User: The target is PemK, a bacterial mRNA interferase. Its site spans strands and loops, mixing hydrophobic side chains with positively charged ones, and the binder is a nanobody.

Target sequence: MKHEAGRVVLIPFPFSDPKSQKKRPVLMLTAPDGFGDFIALAITSKGYHANAVTLVQDDMEEGVLPKPSWIRTDKVFTLSHDFIVSMVGRVSGKVVEQAVMGLCNKVSA

Starting nanobody: QVQLVQSGGGLVQAGGSLRLSCAASVRDFSSYLVGWYRQAPGKQRELVADILSNGYTNYADSGKGRFTISRDNAKNTVYLQMNRLKPEDTAVYYCHAFDWLDDTDSAWGQGTQVTVSS

How should I read the outcomes?

Model: Structures and binding outcomes alike are computational estimates, and none has been measured. Each edit is made on the best design so far and compared with it. Residues are numbered sequentially along each chain, without an antibody numbering scheme.

User: Is the L101I design predicted to bind more strongly?

Model: No, it is predicted to bind far more weakly. In the binder's CDR3, Leu101 rests against target Ser45, Pro66 and Lys67, while its backbone hydrogen-bonds to Arg24 and Ser45. Isoleucine branches closer to the backbone and may fit poorly, though this design yields no reliable pose to inspect.

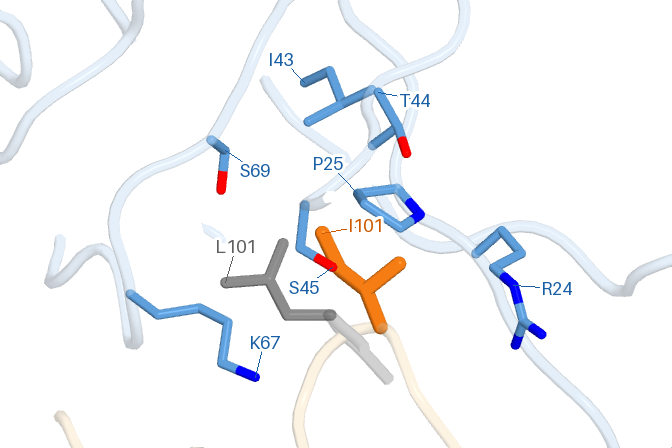
L101I near target Arg24, Ser45 and Lys67, with the old side chain gray, the new one orange and target residues blue. Only one of the repeated predictions is pictured each time, with dashes for its possible hydrogen bonds; only those that persist from model to model count as bonds in the text.

User: Is H96R harmful or helpful to the complex?

Model: Harmful, by prediction. His96 in CDR3 only grazes target Gln21, and with arginine the binder's placement is uncertain. Extra positive charge may be unwelcome near the target's lysines.

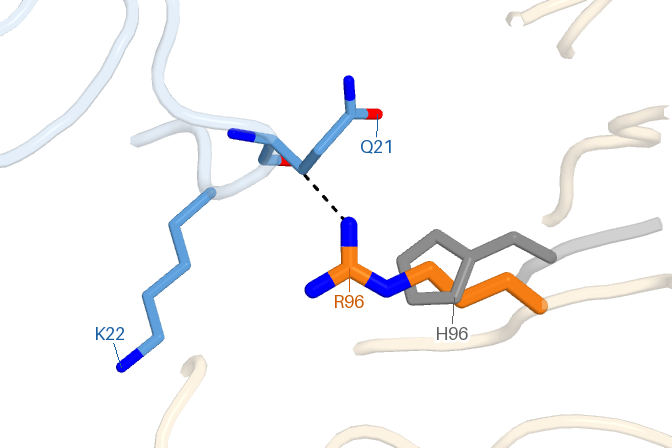
H96R beside target Gln21 and Lys22.

User: Does Y56I disrupt association with the target?

Model: No, predicted association improves, making this the best design so far. Tyr56 in CDR2 lies against target Met1, Ser86 and Met87, whereas isoleucine just brushes Ser86, Met87 and Val88. Binder Leu52 loses contact with target Ser86, but binder Leu101 gains a backbone hydrogen bond to target Thr44. The smaller side chain may let CDR3 settle better.

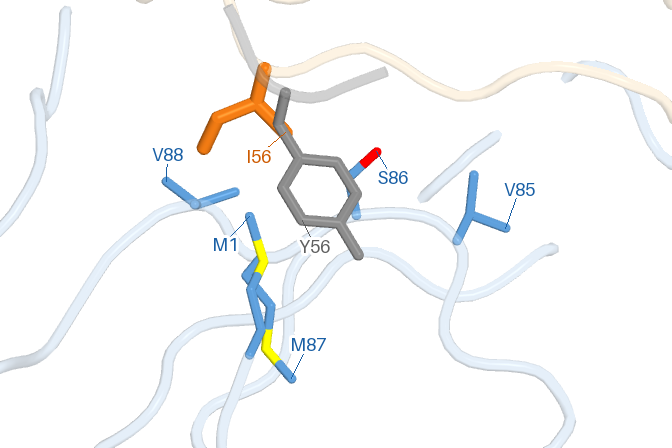
Y56I with target Met1, Ser86, Met87 and Val88.

User: Is binding preserved, improved or reduced following N58D?

Model: Predicted binding improves, so N58D is carried forward with Y56I. Asn58 in CDR2 touches target Val85, while aspartate forms a salt bridge with target Lys23. The likely benefit is a complementary charge with almost no change in size.

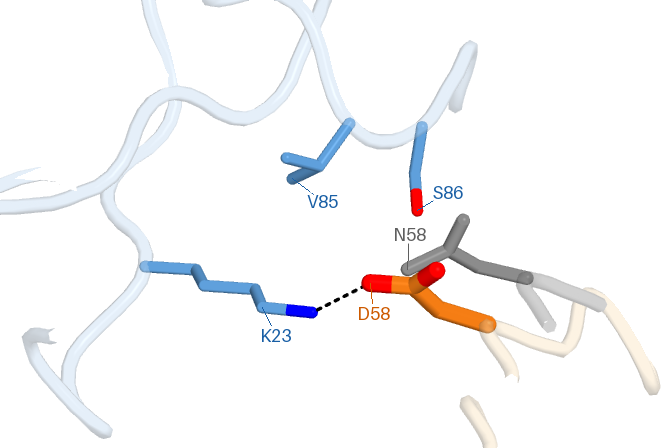
N58D with target Lys23 and Val85.

User: Does D99Y make the association less stable?

Model: Yes, it is expected to be much less stable. Asp99 in CDR3 forms a salt bridge with target Lys67, which a bulky, neutral tyrosine cannot replace. That loss is a plausible cause, although no dependable pose emerges.

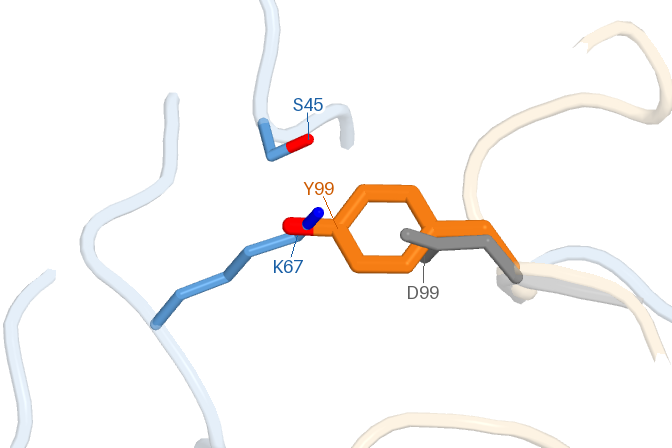
D99Y laid onto the earlier design's pose, near target Ser45 and Lys67.

User: In which direction does I56V shift affinity?

Model: Neither; predicted affinity is about the same, and Ile56 stays. Isoleucine skims target Met87 and Val88, and valine skims Ser86 and Met87. Such light contact may explain why trimming a carbon matters little, even though binder Ser31 also loses contact with target Lys67.

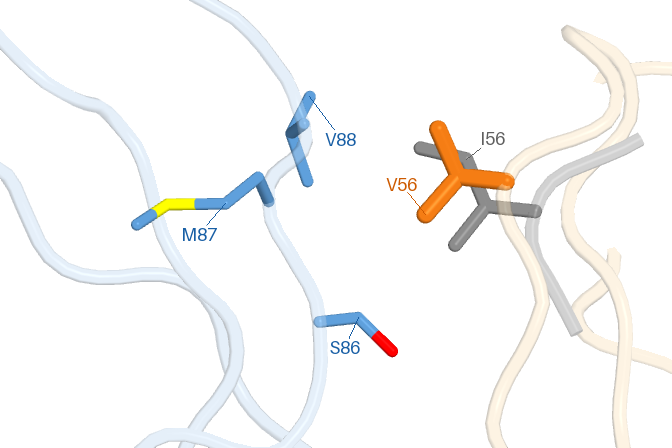
I56V beside target Ser86, Met87 and Val88.

User: Is the L101F design predicted to bind more strongly?

Model: No, predicted binding is far weaker. Binder Leu101 now nestles against target Leu65, Pro66 and Lys67, with its backbone hydrogen-bonded to Arg24, Thr44 and Ser45. A rigid ring may crowd this arrangement, but the new pose is too uncertain to tell.

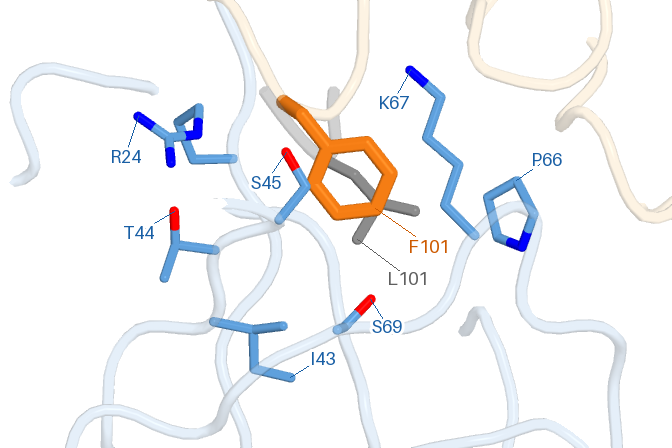
L101F among target Arg24, Thr44, Ser45 and Pro66.

User: Does L33G harm or help the complex?

Model: It is predicted to do great harm. Leu33 in CDR1 leans on target Lys23, whose long hydrocarbon stem suits a nonpolar neighbour. Glycine offers no side chain for that contact, which may be why no convincing pose appears.

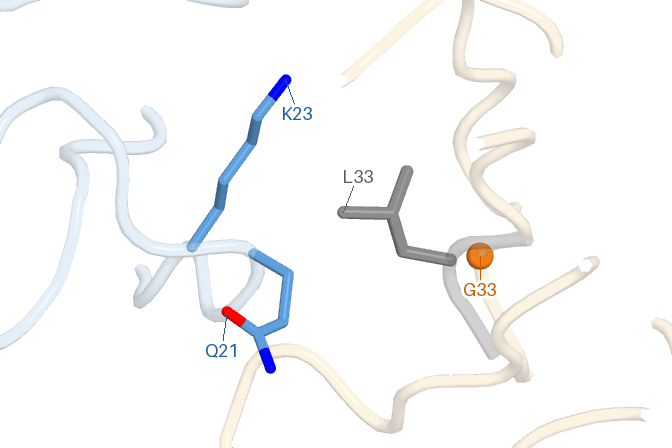
L33G laid onto the earlier design's pose, near target Gln21 and Lys23.

User: Does L101S disrupt association?

Model: Yes, modelled association weakens. Serine touches target Thr44 and hydrogen-bonds to Ser45, but gives up leucine's contacts with Leu65, Pro66 and Lys67. Elsewhere, CDR2 gains contacts with target Val64 and Pro66, while CDR3 loses some with Gln21 and Arg24. The new polar bonds apparently cannot make up for leucine's fit.

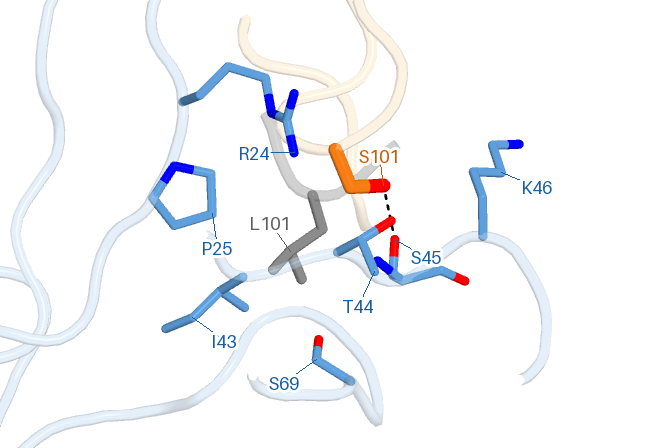
L101S with target Arg24, Thr44 and Ser45.

User: Following N54S, is binding preserved, improved or reduced?

Model: Greatly improved, according to the prediction, so N54S joins Y56I and N58D. Asn54 in CDR2 scarcely reaches target Val88, whereas serine sits against Val64. Binder Asp102 also gains a salt bridge with target Lys67. The shorter side chain may allow better seating, with benefits beyond its own loop.

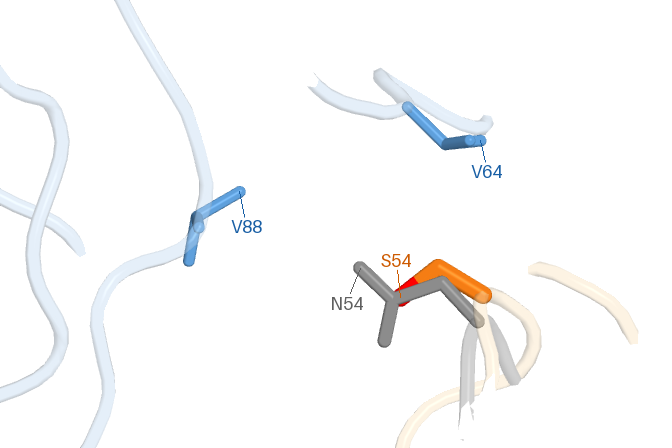
N54S with target Val64 and Val88.

User: On this updated design, does L101I make the association less stable?

Model: Yes, computed stability falls. Isoleucine keeps the backbone hydrogen bonds to target Arg24 and Ser45, but loses the one to Thr44 and the contact with Leu65. It lies against Thr44 and Ser45 instead, and binder Asp102 also gains contact with target Ser45. Since the two side chains are isomers, shape seems to be what matters.

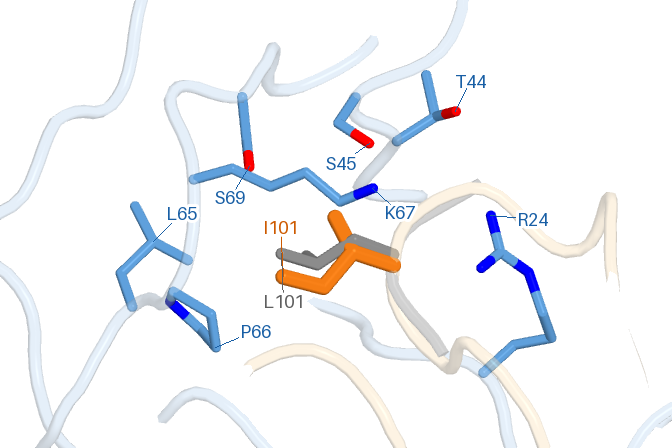
L101I with target Arg24, Thr44, Ser45 and Leu65.

User: Which way does L33Y shift affinity?

Model: Sharply downward, by prediction. Tyrosine replaces the binder leucine that rests on target Lys23, and no trustworthy pose results. Together with glycine's outcome, this suggests a need for a medium-sized nonpolar side chain.

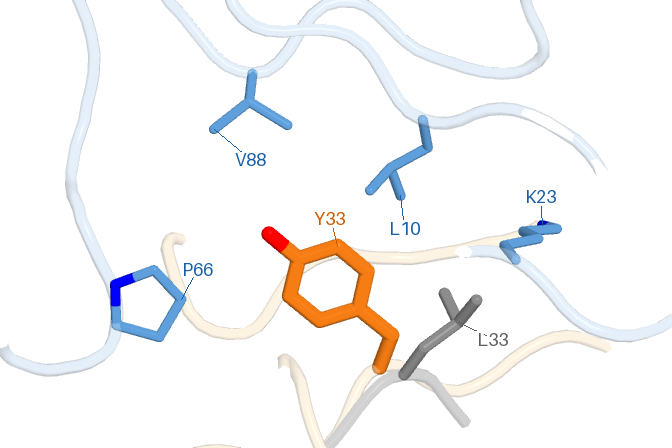
L33Y with target Leu10, Lys23, Pro66 and Val88.

User: Is the F98Y design predicted to bind more strongly?

Model: No, predicted binding is comparable, so Phe98 stays in CDR3. Phenylalanine lies against target Lys22 and Lys23, while tyrosine keeps the Lys22 contact and hydrogen-bonds to the Lys23 backbone. Binder Tyr37 gains a hydrogen bond to the backbone of target Gln21 as binder His96 loses contact with that residue. These exchanges may cancel out.

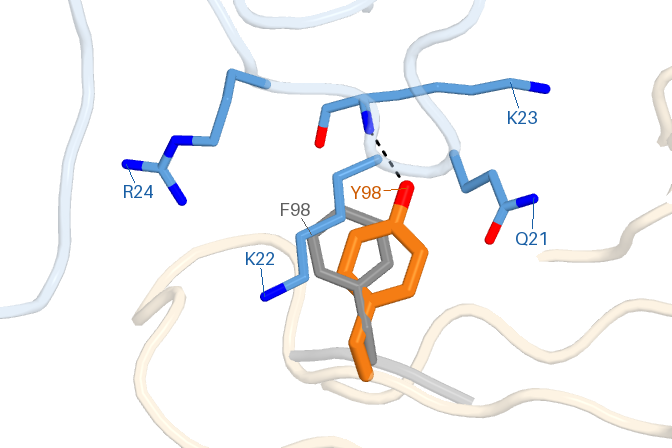
F98Y beside target Gln21, Lys22 and Lys23.

User: Is L101R harmful or helpful?

Model: Very harmful to predicted binding. Arginine would put a long, positive side chain where binder Leu101 meets target Leu65, Pro66 and Lys67. Crowding and charge repulsion are both plausible, but the binder cannot be placed reliably.

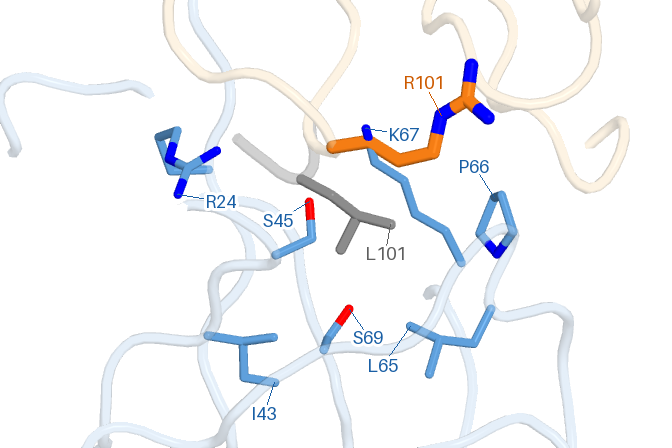
L101R laid onto the earlier design's pose, near target Arg24, Leu65, Pro66 and Lys67.

User: With N54S present, does L101F disrupt association?

Model: Yes, predicted association is severely disrupted, again without a credible pose. The CDR2 edit apparently does nothing to accommodate a ring where leucine meets target Leu65 and Pro66.

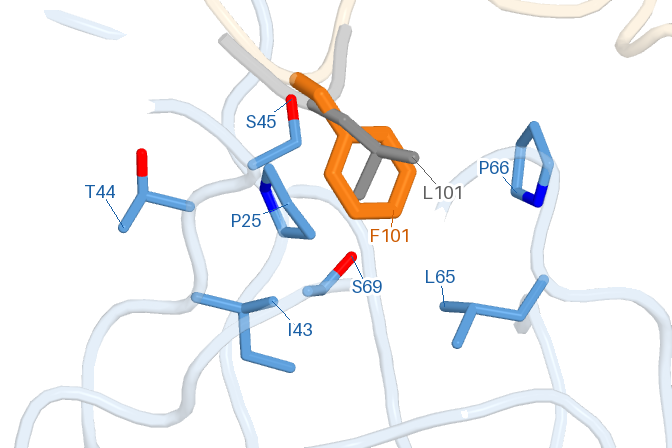
L101F with target Thr44, Ser45, Leu65 and Pro66.

User: Is binding preserved, improved or reduced after L101T?

Model: Computed binding is greatly reduced. Threonine hydrogen-bonds to target Ser45 and touches Pro25, Ile43 and Thr44, abandoning Leu65, Pro66 and Lys67. Binder Asp28 gains a salt bridge with target Lys67 and binder Leu47 reaches target Gln21, while binder Ser31, His96 and Phe98 lose contacts. This suggests a shift to a less favorable fit.

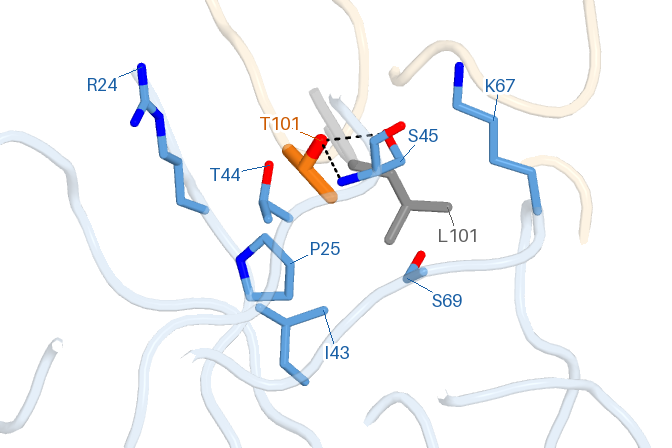
L101T among target Pro25, Ile43, Thr44 and Ser45.

User: Does S30R make the association less stable?

Model: No, expected stability is about the same, and the edit is not kept. Either residue at this CDR1 position only grazes target Pro66, which may explain the tolerance. Binder Ser31 loses its own contact with Pro66 at little apparent cost.

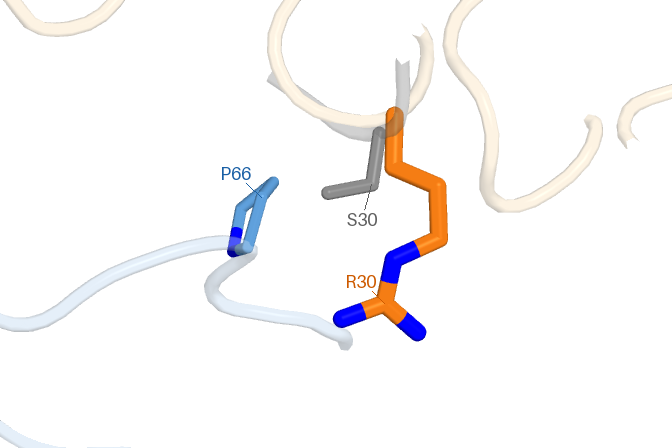
S30R near target Pro66.

User: Which design is best overall?

Model: The one carrying Y56I, N58D and N54S, all in CDR2. It is predicted to bind far better than the starting nanobody, and its interface is modelled with confidence.

Final sequence: QVQLVQSGGGLVQAGGSLRLSCAASVRDFSSYLVGWYRQAPGKQRELVADILSSGITDYADSGKGRFTISRDNAKNTVYLQMNRLKPEDTAVYYCHAFDWLDDTDSAWGQGTQVTVSS

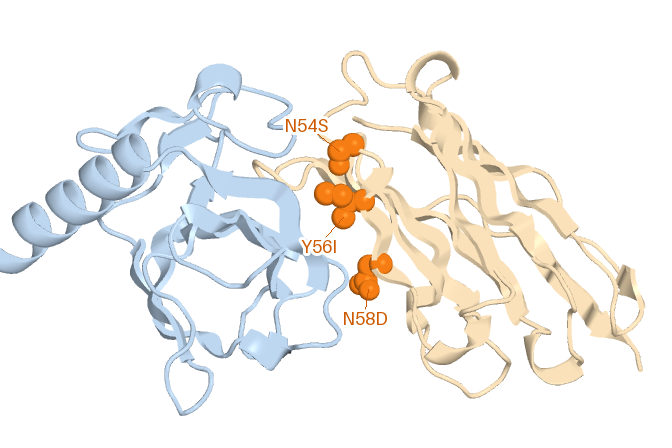
The whole final complex, with the target pale blue, the binder pale orange and the side chains changed by N54S, Y56I and N58D as orange spheres.

User: What does this target want from a binder?

Model: The predictions favor closely fitting nonpolar side chains surrounded by acidic ones. In CDR3, Leu101 fits against target Leu65, Pro66 and Lys67 while its backbone bonds to Arg24, Thr44 and Ser45. Binder Trp100 covers target Leu10, Pro25, Pro66 and Val88, though no edit tests it. Leucine is favored at binder position 33, and either phenylalanine or tyrosine serves at 98.

Aspartates at binder positions 58 and 99 are favored opposite target Lys23 and Lys67, and the binder's untested Asp50, Asp102 and Asp103 also pair with target lysines. In CDR2, the predictions prefer a small serine at 54 and isoleucine or valine at 56.

They argue against replacing binder Leu101, even with isoleucine, and against glycine or tyrosine at 33, tyrosine at 99 and arginine at 96. Arginine is tolerated at the peripheral position 30, but brings no predicted gain.